# Side chains at the interface of a minibinder and a GAF domain protein

The binder covers a mostly helical surface of its target, a GAF domain-containing protein from Opisthokonta. Acidic side chains lie among polar and hydrophobic ones there, with the target's N-terminal loop alongside. Every structure and outcome below is computed, so each is a plausible estimate and none is a measurement.

Target sequence: MKDIGTNTNPQLPKSEFYKDLAEQINAITEDQSYWVTNLSNASAVIFHELNSLAHFQEKPINWAGFYITDPTNDQRLILGPFQGKVACTEIPFGKGVCGAAASTMQTQLVRDVHEFPGHIACDSASNSEVVVPLVVNGKLVGVLDIDCQEKEGFDEDDQHGLEAVAKIIINNCVWTN

Starting binder, 64 residues: NRERLALMATLTPEERRQVIKQVWADYAAGRVSEEARRKGMSLFGIVRVAWVDLAEEKQREAQQ

Folding the sequences together gives this model.
């Protein structure tokens, strides 16, 4: 088995993994501006490539995807492209981890969702979560949300890597109302 | 592993980007090598192999 084809955490530092992930997502999204297409591809790449890491083989990612600011109600998110099981369709700003990311415009790194005030359990299998707000010209256009089946699935290296990925995705999409 | 990471780093950003686009174009057209198919490689893994292959070719050419 080729090490580079299956990429495991002990053989590739997390910072190098996220650098490569960002590079690949940029290459596949830069010539496409439609957000449905780009977010669909990004969610698939993020879901499958994180789960190829040894860390996430032991602590599986069970959901990776996007919520979009509802074009008919700018105080809630609606479900966008994703990988995983059926999820909440709508999330009000300020509610749950995703809603907190939306209202604060700050990444939410949650090591244990059960200790998060106001957590909304869209999938009871999720135990840790990271949510990155997508902000364009000071406006929240959505969030990138990733759930892990185990507690403490994500750390600050994941936060920083996913923030860089989110910036690329935002920059390569045309966001229409 | 460290050797492979160092080798991939010798490629320019443009070289790395063009490899990615070619692998994705091949995938979209149903062109996946039998080796990659047998090993169940992800596109990410196929890209990394292609990066290493290009860097090795460049290294061999530079030694001529």
């Amino acid at each position: 088995m080729k090490d580079i084809g299956t990429n495991t955490n002990p053989q590739l530092p997390k910072s190098e993994f996220y650098k490569d992930l960002a590079e690949q997502i940029n290459a596949i999204t830069e010539d496409q501006s439609y957000w449905v297409t780009n977010l669909s591809n990004a969610s698939a790449v993020i879901f499958h490539e994180l789960n190829s890491l040894a860390h996430f083989q032991e602590k599986p990612i069970n959901w990776a995807g996007f919520y979009i600011t509802d074009p008919t109600n700018d105080q809630r998110l609606i479900l966008g492209p994703f990988q995983g099981k059926v999820a909440c369709t709508e999330i009000p700003f300020g509610k749950g981890v995703c809603g907190a990311a939306a209202s604060t415009m700050q990444t939410q790194l949650v090591r244990d969702v059960h200790e998060f005030p106001g957590h909304i359990a869209c999938d009871s299998a999720s135990n840790s979560e990271v949510v990155v707000p997508l902000v364009v010209n000071g406006k929240l256009v959505g969030v990138l949300d990733i759930d892990c089946q185990e507690k403490e699935g994500f750390d600050e290296d994941d936060q920083h890597g996913l923030e860089a990925v989110a910036k690329i995705i935002i920059n390569n999409c045309v966001w229409t109302n | 592993n460290r050797e492979r990471l160092a080798l991939m780093a010798t490629l320019t950003p443009e070289e790395r980007r063009q490899v990615i686009k070619q692998v994705w174009a091949d995938y979209a057209a149903g062109r996946v090598s039998e080796e990659a198919r047998r090993k169940g490689m992800s596109l990410f893994g196929i890209v990394r192999v292609a990066w290493v292959d290009l860097a090795e070719e460049k290294q061999r050419e530079a030694q001529q």

The binder faces this surface mainly with helices 2 and 4. Each round mutates the best design so far, and mutation names always refer to the binder.

## Round 1: p.Lys21Ser

Binder Lys21, on helix 2, rests against target Ala27 and Glu30 and forms salt bridges with Glu30 and Asp31. With serine in its place, predicted affinity decreases sharply, and no reliable binding pose emerges. Serine probably lacks the reach and charge to engage those carboxylates.

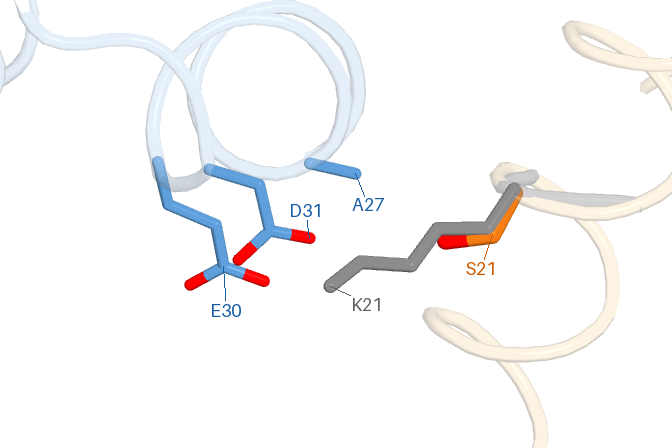
p.Lys21Ser overlaid on the earlier pose near target Ala27, Glu30 and Asp31, with the old side chain gray, the new one orange and target residues blue. Throughout, dashed lines are the polar contacts of just the one model drawn; a bond that most other predictions lack is treated as absent in the text.

## Round 2: p.Ser42Thr

This mutation adds a methyl group to binder Ser42, a loop residue hydrogen-bonded to target Glu49. Predicted binding is essentially unchanged, so serine stays. The pose shifts, but threonine makes the same bond, presumably because it keeps the hydroxyl.

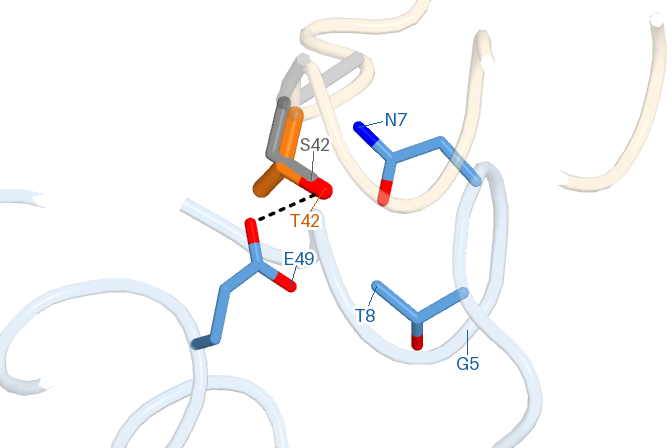
p.Ser42Thr beside target Asn7, Thr8 and Glu49.

## Round 3: p.Arg4Asp

The charge is reversed at binder Arg4, on helix 1, which has no stable contact with the target. The variant scores about the same and is not kept. In a shifted pose, the aspartate meets target Ile4 but lies near the negative Asp3, so packing and repulsion may cancel.

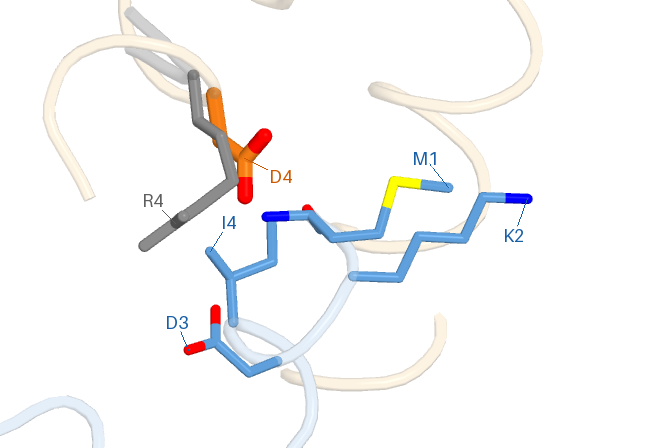
p.Arg4Asp near target Lys2, Asp3 and Ile4.

## Round 4: p.Phe44Gly

Glycine removes the ring of binder Phe44, on helix 4, which sits against target Phe17, Asp20, Leu21 and Glu49. Predicted affinity increases, and the mutation is carried forward.

The backbones of binder Leu43 and Gly44 now hydrogen-bond to target Glu49. Binder Trp24 gains contact with target Asn41, while binder Arg16 loses its packing against target Glu23 but keeps the salt bridge. In this sequence context, removing the ring may let the backbone approach Glu49 closely enough to repay the lost packing.

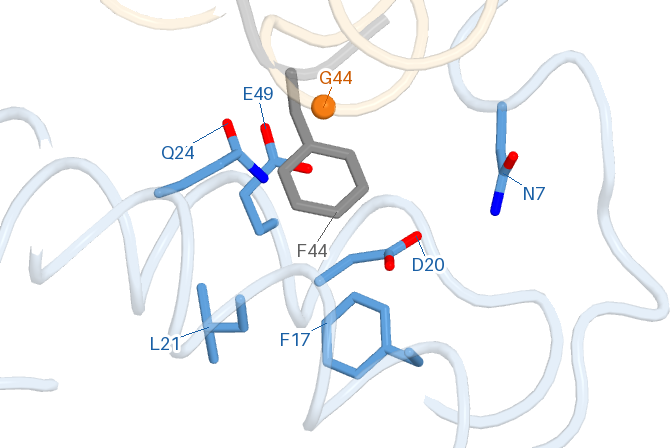
p.Phe44Gly among target Phe17, Asp20, Leu21 and Glu49.

## Round 5: p.Arg16Leu

Leucine replaces binder Arg16, a helix 2 residue salt-bridged to target Asp20 and Glu23. The result is a far poorer predicted binder that cannot be placed with confidence. A likely reason is that a hydrocarbon side chain offers these acids neither charge nor hydrogen bonds.

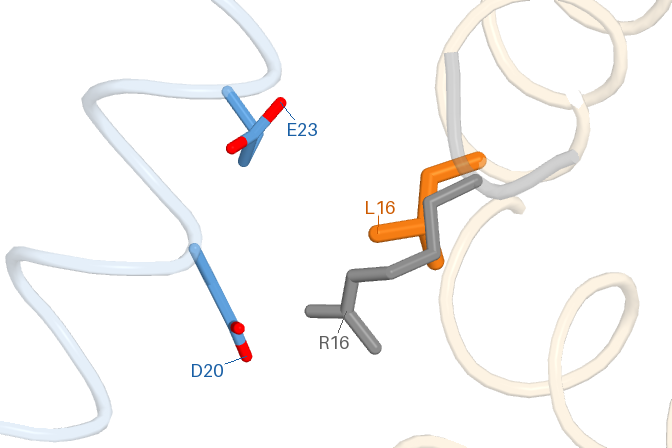
p.Arg16Leu opposite target Asp20 and Glu23.

## Round 6: p.Arg17Glu

Binder Arg17, which pairs with target Glu30, becomes glutamate. The calculation strongly disfavors the change and leaves the pose uncertain. An attraction has probably turned into a repulsion.

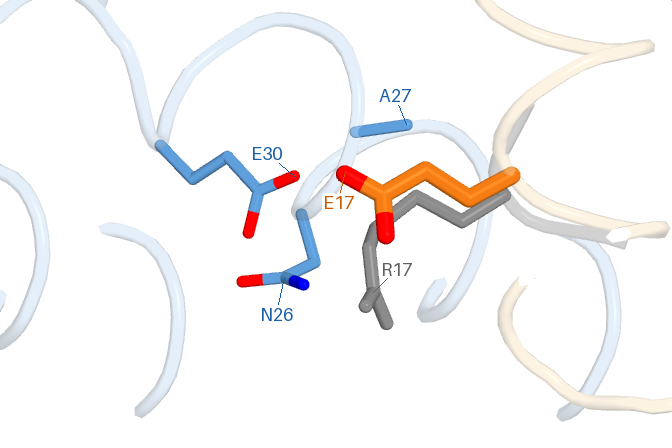
p.Arg17Glu overlaid on the earlier pose near target Asn26, Ala27 and Glu30.

## Round 7: p.Arg16Gln, p.Ile20Val, p.Lys21Leu, p.Ser42Met

Binder Arg16 and Lys21 pair with target acids, binder Ile20 lies against target Glu23, Gln24 and Ala27, and binder Ser42 bonds to target Glu49. When all four change, predicted binding is greatly reduced, with no dependable pose. Losing the positive charges is a plausible cause, although the mutations cannot be judged separately.

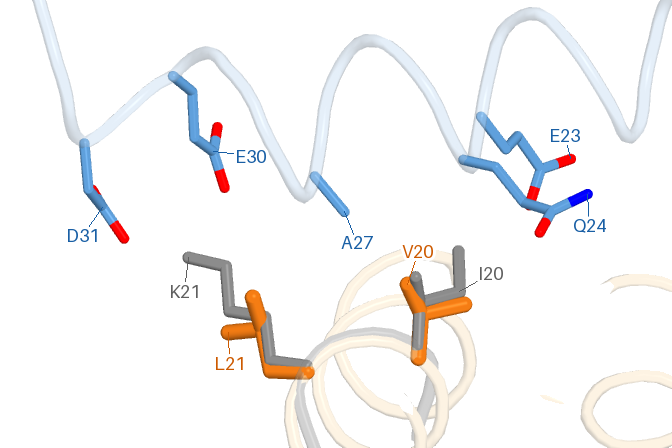
p.Lys21Leu and p.Ile20Val overlaid on the earlier pose near target Glu23, Ala27, Glu30 and Asp31.

## Round 8: p.Lys39Asn

Asparagine replaces binder Lys39, on helix 3, which only grazes target Gly5, Thr6 and Thr8. Predicted affinity holds about level, and lysine stays. The asparagine settles against target Thr6. Charge seems to matter little at this position, where the lysine has no acidic partner.

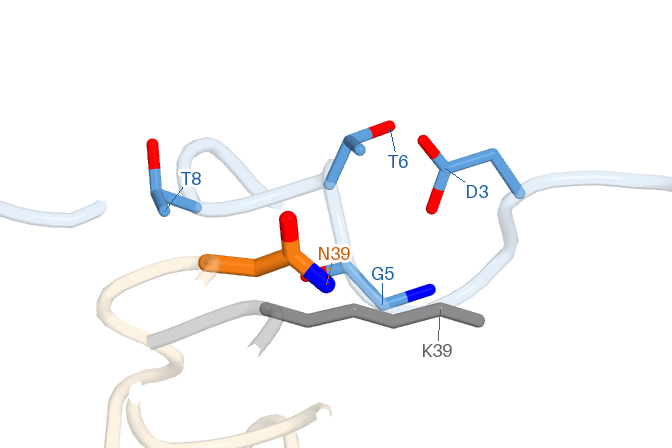
p.Lys39Asn beside target Gly5, Thr6 and Thr8.

## Round 9: p.Lys21Ser, p.Trp24Gln, p.Leu43Asn, p.Arg48Lys

Along with the salt-bridging Lys21, this round alters binder Trp24, which contacts target Ile28, Asn41 and Val45, and binder Leu43, whose backbone bonds to target Glu49. Binder Arg48 touches target Leu12 and pairs with Asp20.

The variant is far inferior by the score, and its contacts cannot be reliably assigned. Round 1 suggests that p.Lys21Ser could account for this alone, so little can be inferred about the others.

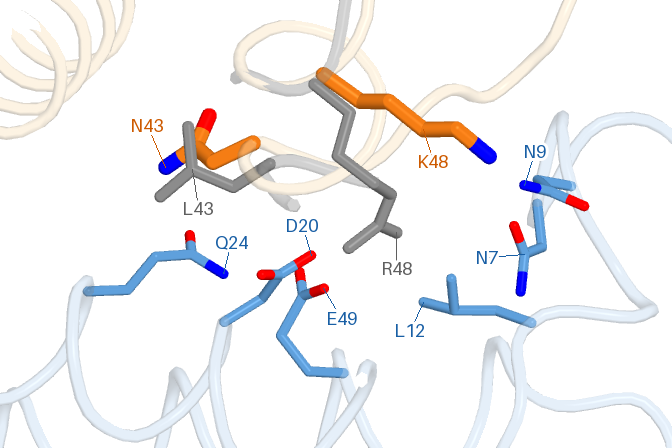
p.Arg48Lys and p.Leu43Asn overlaid on the earlier pose near target Leu12, Asp20 and Glu49.

## Round 10: p.Trp24Tyr

A smaller aromatic replaces binder Trp24, on helix 2, against target Ile28, Asn41 and Val45. Predicted binding is improved, and tyrosine joins Gly44 in the best design so far.

The new ring still contacts target Ile28 and Val45, and it adds packing and a hydrogen bond with target Gln24. Tyrosine may suit this partly polar patch well enough to outweigh a loss elsewhere, the bond from binder Ser42 to target Glu49.

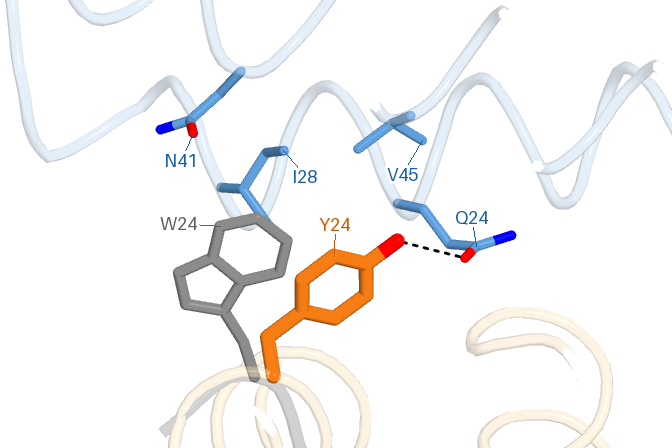
p.Trp24Tyr among target Gln24, Ile28, Asn41 and Val45.

## Round 11: p.Arg4Ala, p.Ser42Thr, p.Leu43Pro, p.Gly44Phe

Binder Arg4 has no lasting target contact, and Ser42 now only brushes target Asn9, Glu49 and Ser52. The backbones of binder Leu43 and Gly44 bond to target Glu49. The combination is favored by the calculation, and all four mutations are carried forward.

The pose shifts. Binder Phe44 nestles among target Leu12, Phe17, Asp20, Leu21, Gln24 and Glu49, with backbone hydrogen bonds to the last two. Binder Thr42 bonds to target Asn7 and Glu49, whereas Ala4 and Pro43 make only glancing contact. Binder Val47 reaches target Gln24, binder Arg48 bonds to the backbone of target Ile4, and binder Tyr24 leaves target Val45.

Compared with round 4, position 44 now has ring packing and backbone bonding together. The stiffer threonine and proline may arrange the chain to allow both, but no single mutation can take the credit.

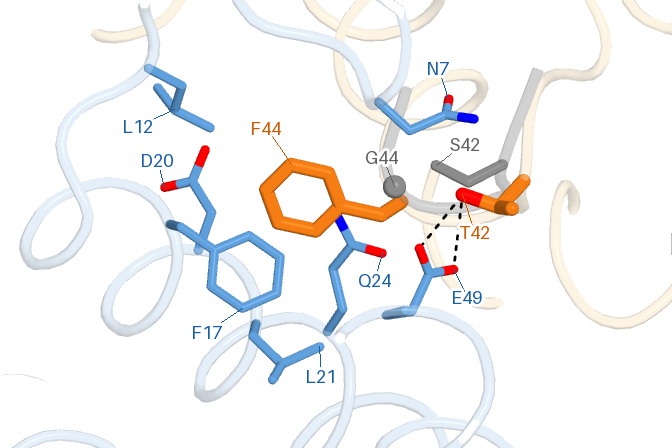
p.Gly44Phe and p.Ser42Thr among target Asn7, Phe17, Leu21, Gln24 and Glu49.

## Round 12: p.Arg16Lys, p.Arg17Glu, p.Lys39Glu, p.Asp53Asn

Binder Arg16 and Arg17 pair with target Glu23 and Glu30, respectively. Binder Lys39 skims target Thr8, and binder Asp53 has no consistent partner on the target. Predicted affinity decreases steeply, leaving no trustworthy pose. The reversal at position 17 is the leading suspect, given round 6, though the others may contribute.

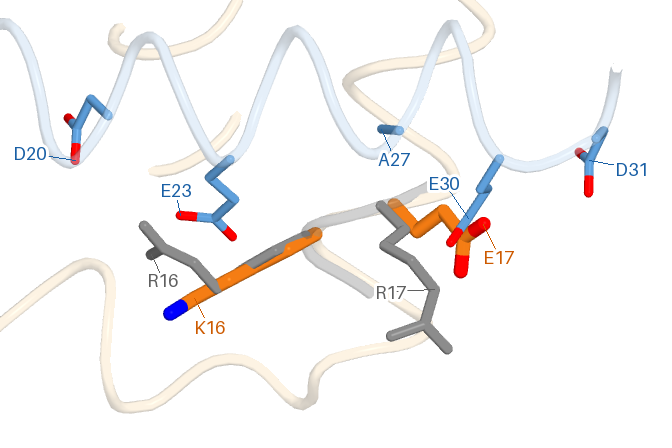
p.Arg17Glu and p.Arg16Lys overlaid on the earlier pose near target Asp20, Glu23 and Glu30.

## Round 13: p.Arg16His, p.Lys21Ile, p.Arg48Val, p.Asp53Glu

Binder Arg16, Lys21 and Arg48 all form salt bridges, and Arg48 also bonds to the backbone of target Ile4 and Gly5. Binder Asp53 makes no steady contact. This variant is a much poorer predicted binder, and its placement is unresolved. Stripping so much positive charge from opposite an acidic surface is the probable cause.

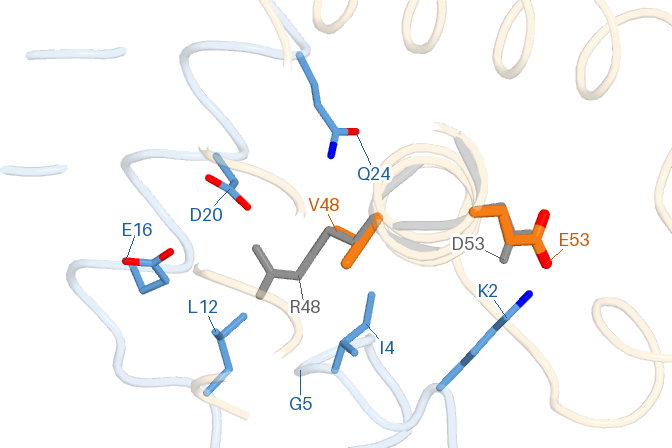
p.Arg48Val and p.Asp53Glu overlaid on the earlier pose near target Ile4, Gly5 and Asp20.

## Round 14: p.Lys21Thr

Threonine replaces binder Lys21, which still lies against target Ala27 and bridges to Glu30 and Asp31. Predicted binding is severely reduced, and no convincing pose is found. Like serine, threonine is short and neutral, and the remodelled interface apparently cannot make up for the lost salt bridges.

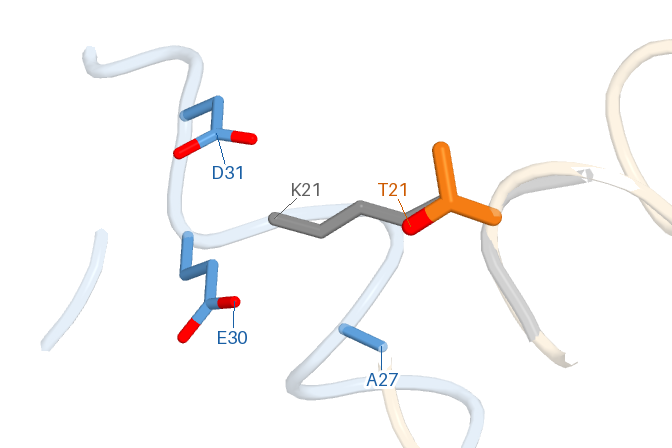
p.Lys21Thr overlaid on the earlier pose near target Ala27, Glu30 and Asp31.

## Round 15: p.Gly45Leu

Leucine adds bulk at binder Gly45, on helix 4, which lightly touches target Thr6 and Asn7. The calculation shows no clear preference, so glycine stays. The leucine itself scarcely meets target Asn7. Binder Leu5 gains contact with target Glu16, and binder Arg48 trades packing against target Ile4 for Leu12, changes that may roughly balance.

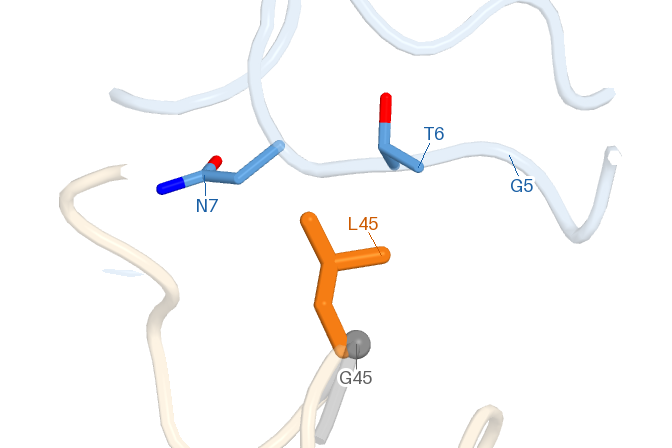
p.Gly45Leu beside target Gly5, Thr6 and Asn7.

## Round 16: p.Lys21Asn

An amide replaces the amine that binder Lys21 presents to target Glu30 and Asp31. The mutation is heavily disfavored by the calculation, with no credible pose, and lysine stays. The ability to hydrogen-bond seems to be no substitute for a long, charged side chain here.

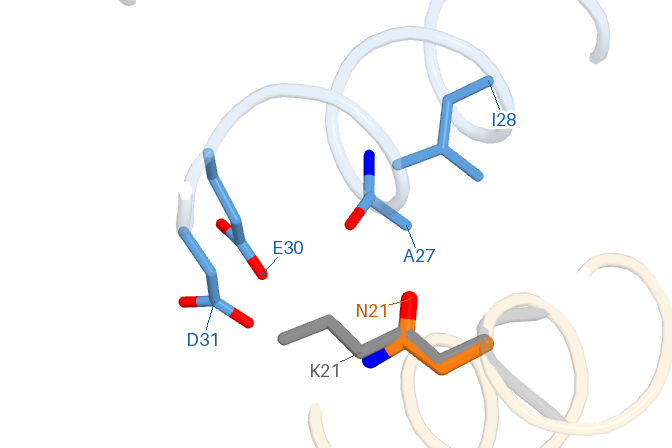
p.Lys21Asn overlaid on the earlier pose near target Ala27, Glu30 and Asp31.

## The resulting design

The best design overall is that of round 11, a far better predicted binder than the start, with a confidently modelled interface. It carries p.Arg4Ala, p.Trp24Tyr, p.Ser42Thr and p.Leu43Pro, and position 44 is once again phenylalanine.

Final sequence: NREALALMATLTPEERRQVIKQVYADYAAGRVSEEARRKGMTPFGIVRVAWVDLAEEKQREAQQ

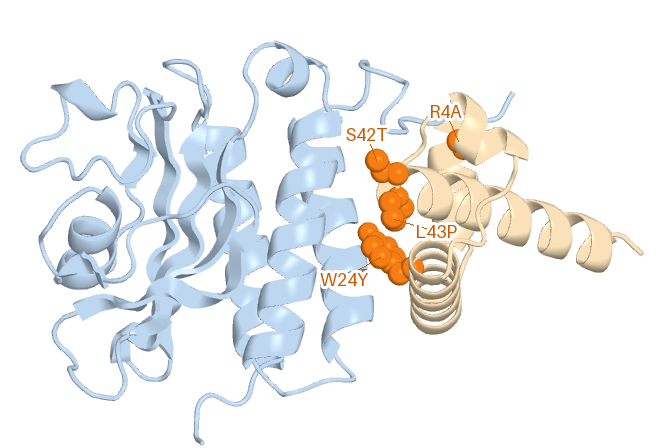
The final complex, with the target pale blue, the binder pale orange and side chains that differ from the start as orange spheres.

## What this target wants from a binder

The predictions favor long, positive side chains along binder helix 2, where Arg16, Arg17 and Lys21 meet target Glu23, Glu30 and Asp31. Every single mutation tried at these positions greatly reduces predicted binding. Binder Arg48 similarly pairs with target Asp20, although it is never mutated alone.

Beside the charges, the calculation prefers tyrosine to tryptophan at binder position 24, facing target Gln24 and Ile28. It also favors binder Thr42, Pro43 and Phe44 as a group, which places a ring against target Phe17 and Leu21 while hydrogen-bonding to Glu49. The value of that ring appears to depend on its surroundings. Binder Ile20, Val47, Val49, Trp51 and Val52 supply further modelled packing, though none is tested individually.

The single mutations tried at binder positions 4, 39 and 45 make little predicted difference. What the predictions most clearly advise against is a neutral or negative side chain where helix 2 now pairs with the target's acids.